The target was an MqsR family toxin from a type II toxin-antitoxin system of Shewanella. Its binding site combined helical and loop residues with part of the neighbouring strands, and the binder was an 89-residue miniprotein.

Target sequence: MVTSKRKPTYNLTSIQKALKTVKTLKMTFSARRDATDLGFDDQDVISAIQSIQAKDFYKTMPSIDPSYPYQDVYKFMYKELYIYIKFQDINGSFVVSFKEV

Starting binder: EPSVDIEALLEKMGAEEGKNVVIGPDDHEFLEDIKRADSEEEIIKVLSKYFGISTEKMKKLIEKVSKRNGISPSEFFELLKELAKKKLQ

Predicted starting complex, target first:
């Protein structure tokens, strides 16, 4: 209904609990490419996710394709890189979109 | 069962390499790159880039999973291009 929200759709602690290991980390194809370009392996991505604080929340947004759920966006510094990350729950699994800047 | 779900196959290929990937809302460029590729070699390069593995490993992975699913590598590439066209519509 609302196109953009000031509150997260998903609980950050729940995201962080779900994404503690490489086995549970799901990334889009573009996120995988962007992480690889930065030299990040899956553990690096997980460590970045675990470092997120509630104050790093940027916005919630709908997907352009309405078949995808709402996306929570976080922006934060990690090891001198400014990370823009999105989380969405697809069929009970959190899917990660990831890029620098 | 005669049909191959190429999207599920891509996810299984990622899982075999220890990399869980799914098609998401930010993947329009990936799908466009697949659609525009004009050779099997170019498709392998696109997949190698997005999976983050070498073209040699990607080629071997495609051959292995195609054989396992009773299709040729050419059929794999045709199915992949069909998926990209469908997702971009």

In the starting model, a binder loop ran alongside target Met27 and Phe29, making backbone hydrogen bonds to both. Binder side chains surrounded target Phe29, while others reached target Ser30, Arg32 and Arg33.

All structures and binding effects here were computed rather than measured, and may be mistaken. Each variant was compared with the reference, the best design up to that point, and its substitutions were kept only if it became the new reference. Residues are the binder's unless identified as the target's.

## Variant 1

K19Y/V22S/I23V/D27G greatly reduced predicted binding, and no reliable complex could be modelled. Asp27 had hydrogen-bonded to the backbone of target Phe29 and Ser30, and Val22 had rested against target Val95. Glycine and serine probably gave up these side-chain interactions, though the four changes could not be separated.

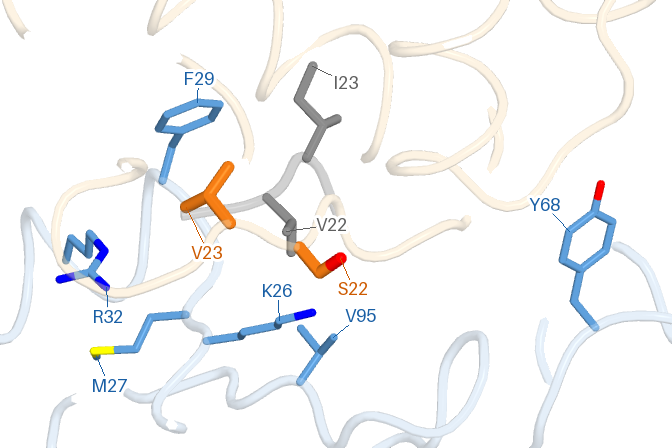
V22S and I23V near target Phe29 and Val95, with old side chains gray, new ones orange and target residues blue. The close-ups each come from a single predicted structure, whose polar contacts are dashed; only those that persist from model to model count as bonds in the text.

## Variant 2

K19L/N20E/V21A/D27Q was predicted to destabilize the complex severely, leaving the binder's placement uncertain. Val21 had touched target Phe29 and Arg32, and alanine offered less surface. Glutamine, longer than Asp27 and uncharged, may have fitted the target backbone poorly.

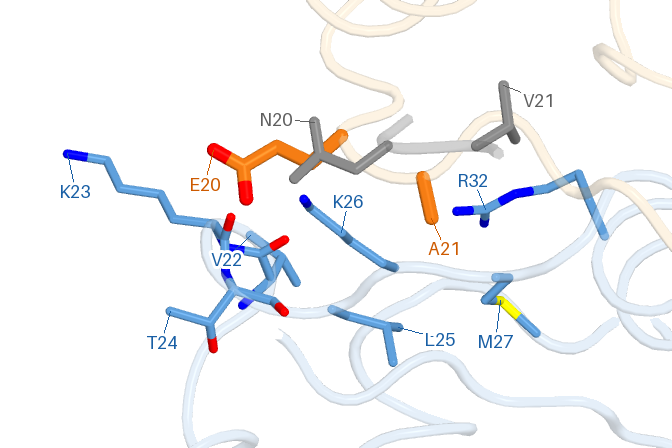
N20E and V21A laid onto the reference pose, near target Lys23, Lys26 and Arg32.

## Variant 3

With E1S/K19F/N20Q/I23V, predicted binding improved, and this became the reference. Phe19 lay against target Arg32 as lysine had, plausibly replacing charge repulsion with a favorable contact between ring and cation. Gln20 preserved the hydrogen bonds to the backbone of target Lys23 and Met27, Val23 still met target Phe29, and position 1 had no lasting contact before or after. No single substitution could be credited.

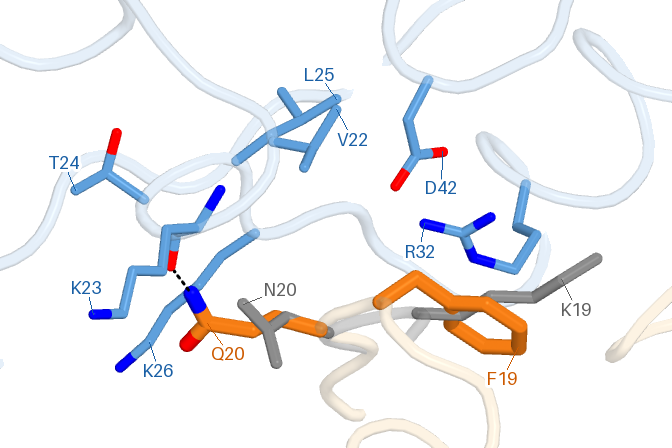
N20Q and K19F with target Lys23, Lys26 and Arg32.

## Variant 4

L10I/Q20D/V21K/F51N sharply reduced predicted binding and gave no trustworthy model. Leu10, Val21 and Phe51 had all contacted target Phe29. Putting a charged lysine and a polar asparagine beside that nonpolar ring was a likely cost.

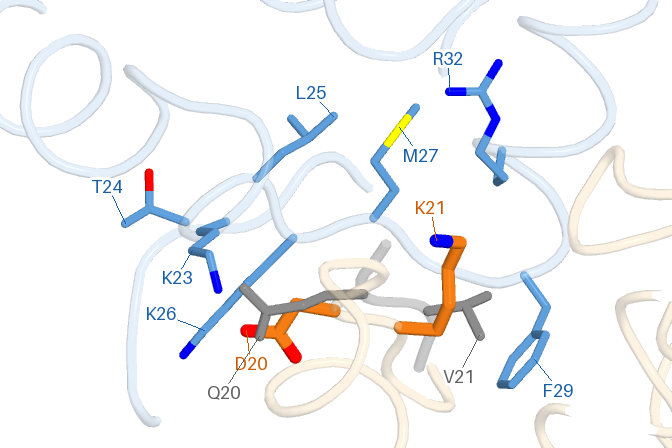
Q20D and V21K beside target Lys26, Met27 and Phe29.

## Variant 5

L10F/F19Y was predicted to destabilize the complex. Phe10 still reached target Phe29, but Tyr19 only grazed target Arg32. Two backbone hydrogen bonds disappeared, from Gln20 to target Met27 and from Val22 to target Phe29. A new salt bridge between Glu11 and target Lys26 apparently did not compensate.

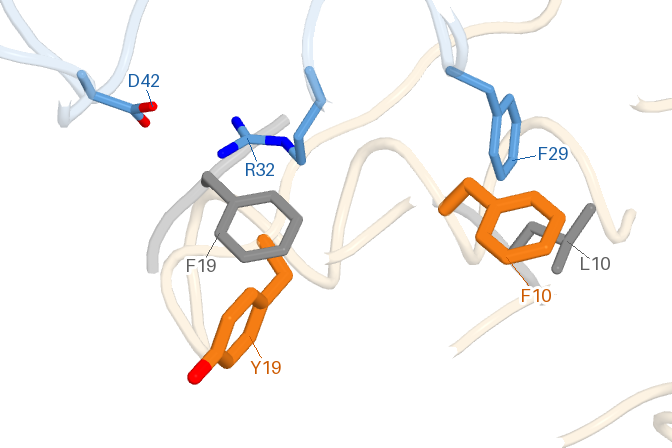
L10F and F19Y with target Phe29, Arg32 and Asp42.

## Variant 6

For Q20E/G24N/D27E/Y50N, predicted binding was greatly reduced, with no dependable pose. Tyr50 had covered target Phe29, Ser30 and Arg33 and hydrogen-bonded to the arginine, a span asparagine was unlikely to match. Glu27 retained the charge of aspartate but may have carried it too far out.

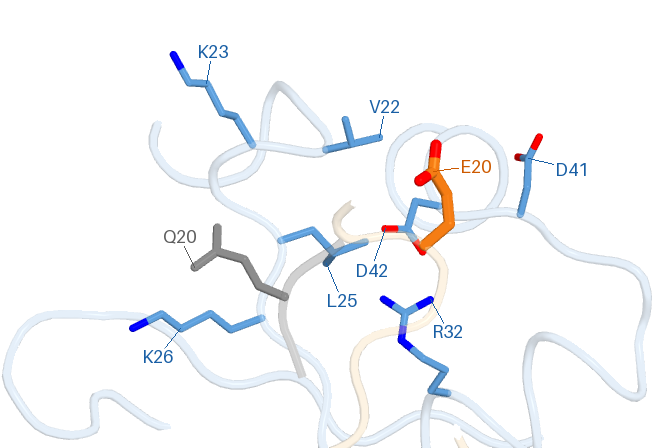
Q20E laid onto the reference pose, near target Lys23 and Lys26.

## Variant 7

D26E/F51R reduced predicted binding. The longer Glu26 left target Thr28 for a salt bridge with target Lys86 and a hydrogen bond to target Ser97. Meanwhile Val22 lost target Val95, and Pro25 lost target Gln88. Arg51 still touched target Phe29, but a charge in that nonpolar cluster, together with the lost packing, may have outweighed the gains.

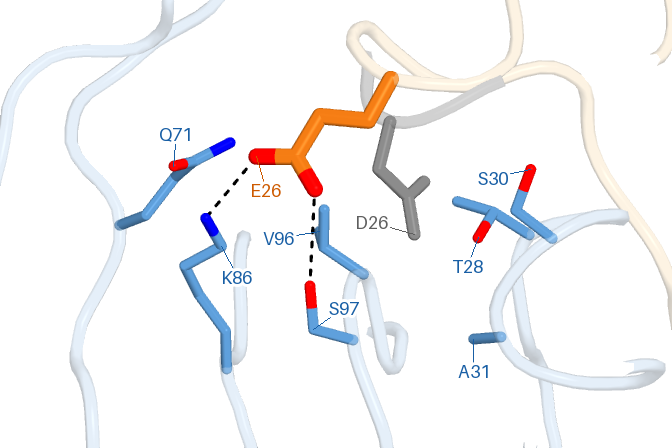
D26E among target Thr28, Lys86 and Ser97.

## Variant 8

V22Y/D27H was predicted to be strongly destabilizing, and the binder could not be placed with confidence. Tyrosine may have crowded the spot where Val22 paired with the backbone of target Met27 and Phe29. Histidine was also unlikely to reproduce the hydrogen bonds of Asp27.

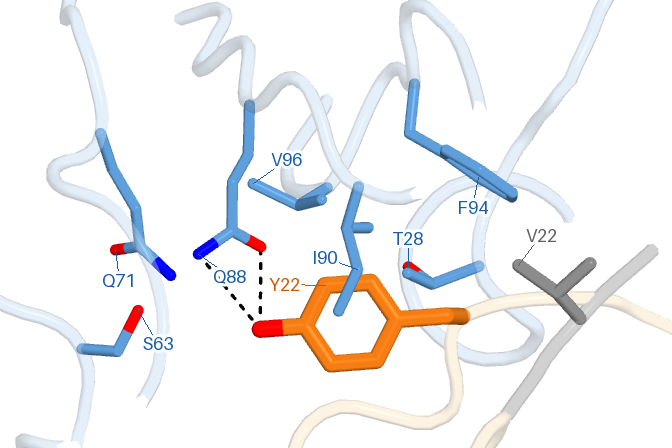
V22Y with target Thr28, Gln88 and Phe94.

## Variant 9

S1D/V21I/V22T/K49R left predicted binding essentially unchanged, so the reference stayed. Ile21 added contact with target Arg32, Thr22 exchanged target Val95 for target Thr28 and Phe94 while keeping its backbone pairing, and Arg49 formed a salt bridge with target Asp37. Asp1 made no stable contact. The added contacts did not explain the neutral result.

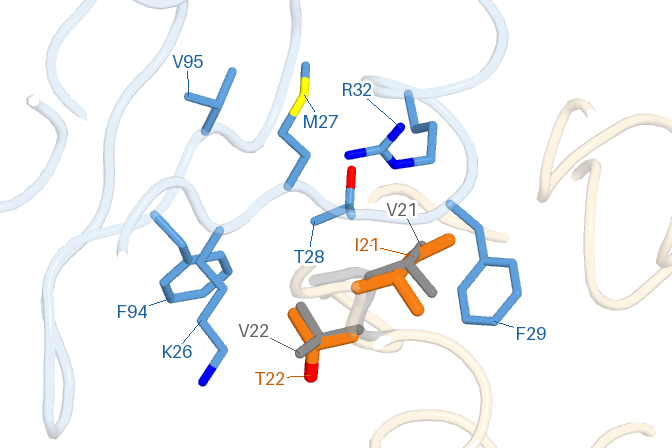
V22T and V21I near target Thr28, Phe29, Arg32 and Phe94.

## Variant 10

D26R/D27E/F30A/F51A brought a large reduction in predicted binding, without a credible pose. The alanines removed two rings that had lain against target Phe29, probably leaving it poorly enclosed. Replacing both aspartates also put the hydrogen bonds to target Thr28 and Ser30 at risk.

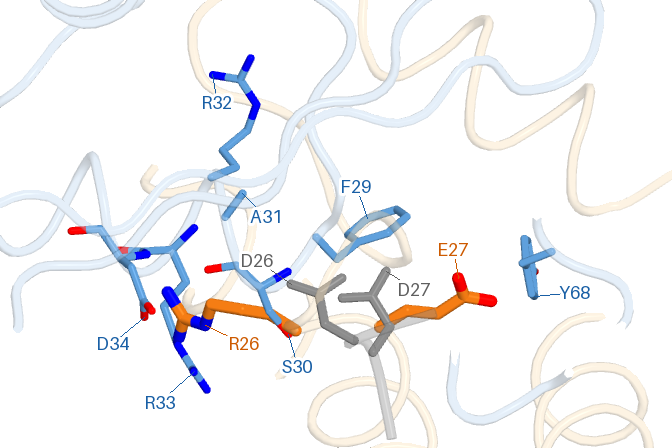
D26R and D27E laid onto the reference pose, near target Phe29, Ser30 and Arg33.

## Variant 11

F19T/Q20T/F30R/F51L was predicted to destabilize the complex greatly, and its geometry was unresolved. Threonine lacked the aromatic face that Phe19 had offered target Arg32. Arginine in place of Phe30 would have brought charge next to target Phe29, another plausible cost.

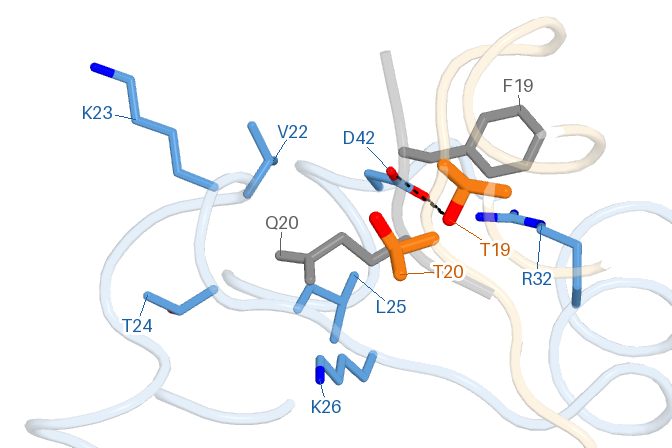
Q20T and F19T beside target Lys23, Lys26 and Arg32.

## Variant 12

With L10G/D27N/E29M/K49R, predicted binding was far lower and no reliable arrangement emerged. Glycine removed the Leu10 side chain that had met target Phe29, and methionine could not keep the salt bridge from Glu29 to target Arg33. Neutralizing Asp27 may have added to the loss.

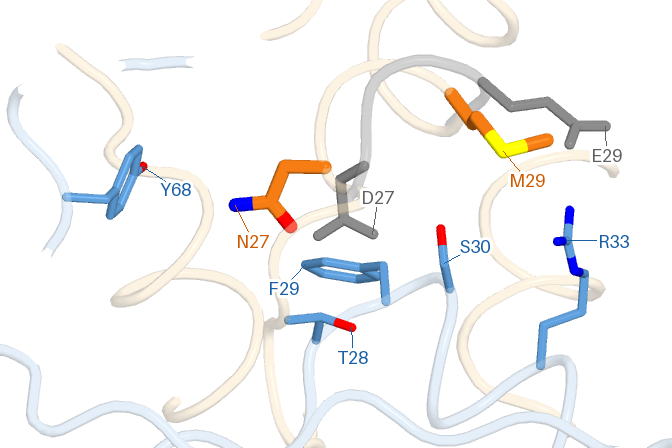
D27N and E29M laid onto the reference pose, near target Phe29, Ser30 and Arg33.

## Variant 13

D26M/F30Y strongly reduced predicted binding, leaving no convincing model. Methionine lacked the carboxylate with which Asp26 had hydrogen-bonded to target Thr28. Tyrosine added a hydroxyl to a ring that had contacted target Phe29, where a polar group may have been hard to accommodate.

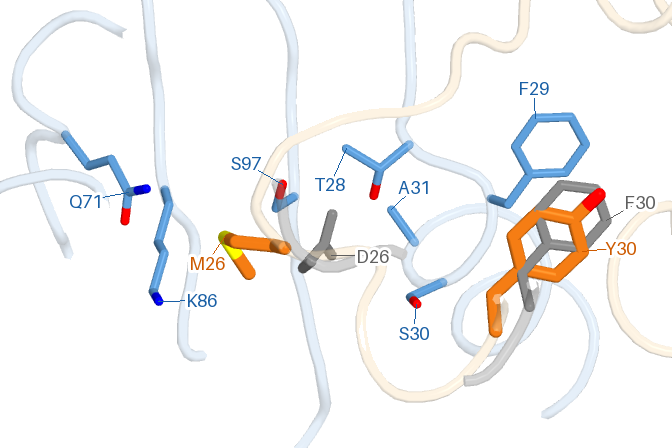
D26M and F30Y with target Thr28, Phe29 and Ser97.

## Variant 14

K49R/F51M was predicted to stabilize the complex and became the reference. Like lysine, Arg49 lay close to the positive charge of target Arg33, but it also formed a salt bridge with target Asp37. Met51 maintained contact with target Phe29 through a more flexible nonpolar side chain. The same bridge had appeared without net gain in variant 9, so either methionine contributed here or other substitutions had masked a benefit there.

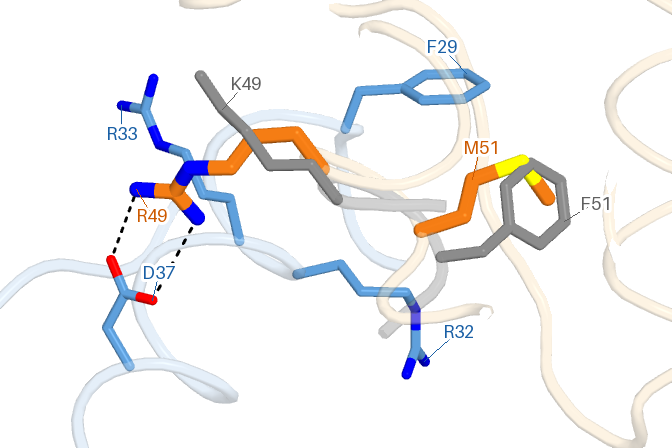
K49R and F51M with target Phe29, Arg33 and Asp37.

## Variant 15

V22T/P25A/F30W/Y50W greatly reduced predicted binding. Thr22 and Trp30 kept their predecessors' contacts, but Ala25 only brushed target Tyr68, Gln71 and Gln88, where proline had packed. Trp50 lost the hydrogen bonds to target Arg33, and the bridge from Arg49 to target Asp37 broke. The damage therefore seemed to lie around positions 25 and 50, although the bulk of Trp30 could have contributed.

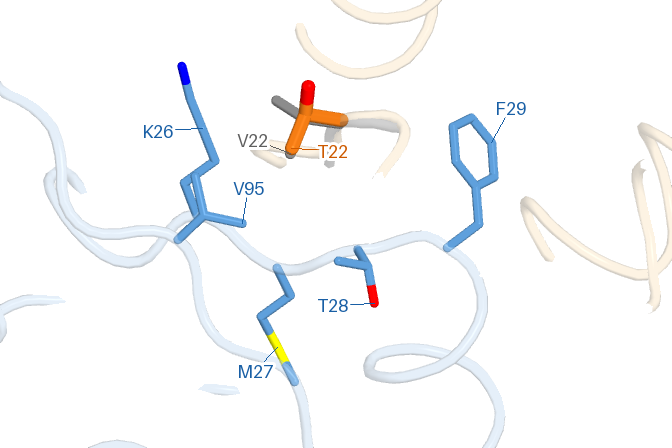
V22T alongside target Lys26, Met27 and Val95.

## Variant 16

For V22I/P25F/D27N/F30I, the prediction was a much less stable complex. Ile22 kept its backbone pairing, Ile30 still met target Phe29, and Phe25 held target Tyr68 while trading target Gln71 and Gln88 for Ile90. Asn27 still bonded to target Ser30 but lost the hydrogen bonds to the target backbone, and Asp26 let go of target Thr28 and Ser30. The loss of this polar network was a likely cause, despite a new bond from Glu29 to target Ser30.

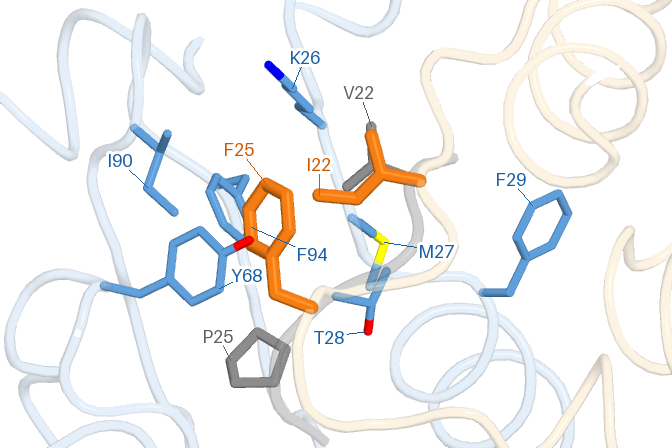
V22I and P25F near target Thr28, Tyr68, Ile90 and Phe94.

## Variant 17

F19W/F30Y reduced predicted binding by a wide margin. Trp19 extended beyond target Arg32 to neighbours including target Leu25, Met27 and Val45, and Tyr30 stayed against target Phe29. These contacts did not account for the loss. F30Y was shared with variant 13, which cast suspicion on the hydroxyl, but it was never tested alone.

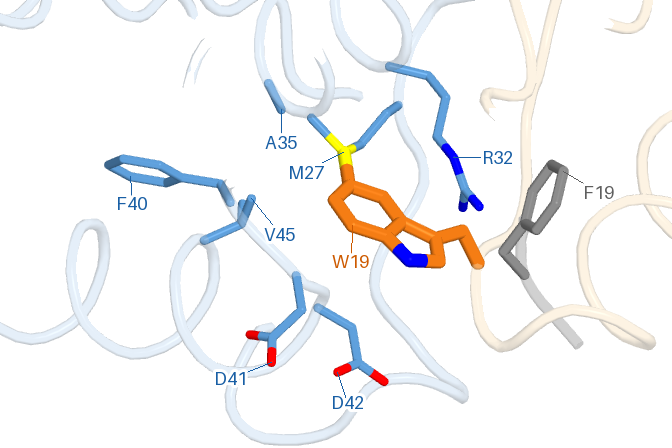
F19W among target Met27, Arg32, Asp42 and Val45.

## Variant 18

L10H/F19Q/D26S/D27N was predicted to destabilize the complex heavily, and the pose was uncertain. Polar side chains replaced the nonpolar ones that had met target Phe29 and Arg32. Removing both carboxylates probably also weakened the hydrogen bonding around target Thr28, Ser30 and Ser97.

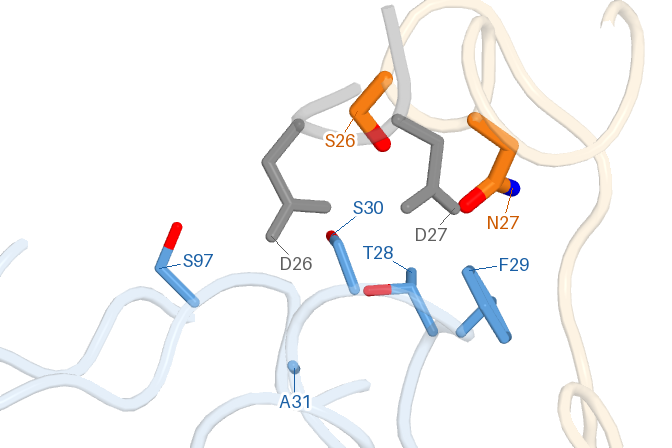
D26S and D27N with target Thr28, Ser30 and Ser97.

## Variant 19

V22Q/G24Y/F30I/M51E severely reduced predicted binding, with no well-defined complex. Gly24 had just skimmed target Thr28 and Tyr68, perhaps leaving too little room for tyrosine. Gln22 and Glu51 introduced polarity where nonpolar side chains had met target Val95 and Phe29, which was probably also unfavorable.

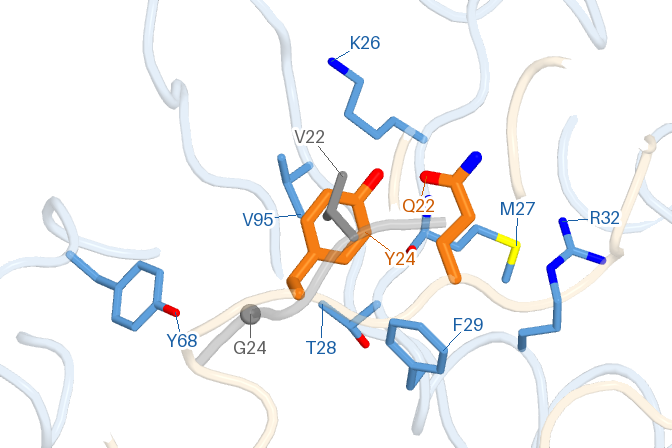
V22Q and G24Y laid onto the reference pose, near target Thr28, Tyr68 and Val95.

## What the predictions favored

The best design was variant 14, which carried E1S/K19F/N20Q/I23V/K49R/F51M and had greatly improved predicted binding relative to the start.

Final binder: SPSVDIEALLEKMGAEEGFQVVVGPDDHEFLEDIKRADSEEEIIKVLSRYMGISTEKMKKLIEKVSKRNGISPSEFFELLKELAKKKLQ

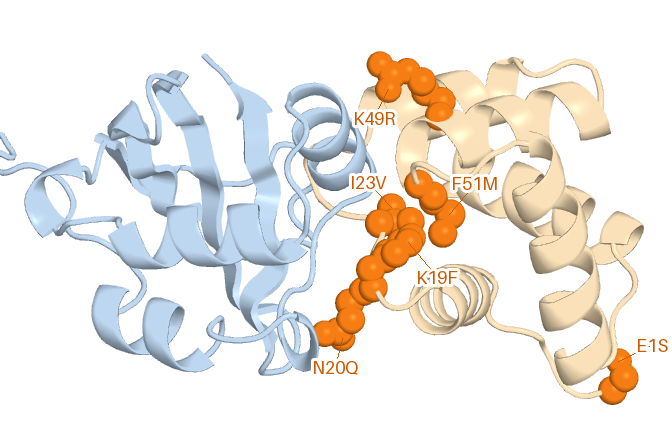
The final complex, with the target pale blue, the binder pale orange and side chains that differ from the start as orange spheres.

Because substitutions always came in groups, the preferences at individual positions remained inferences. The predictions favored a nonpolar enclosure for target Phe29, built from Leu10, Val21, Val23, Phe30, Tyr50 and Met51. Conservative changes were tolerated at 21, 23 and 51, whereas every variant that replaced Phe30 had much weaker predicted binding.

Along the binder loop, they favored backbone pairing through positions 20 and 22, a small branched side chain at 22, glycine at 24 and proline at 25 against target Tyr68. Aspartates at 26 and 27 supplied short hydrogen-bonding side chains for target Thr28, Phe29 and Ser30, and no variant lacking either matched its reference. Around this core, the favored arrangement placed Phe19 against target Arg32, Glu29 and Tyr50 against target Arg33, and Arg49 within reach of target Asp37.

The predictions argued against charged, polar or very small replacements around target Phe29, against lengthening or neutralizing the two aspartates, and against enlarging aromatic side chains merely to add contacts.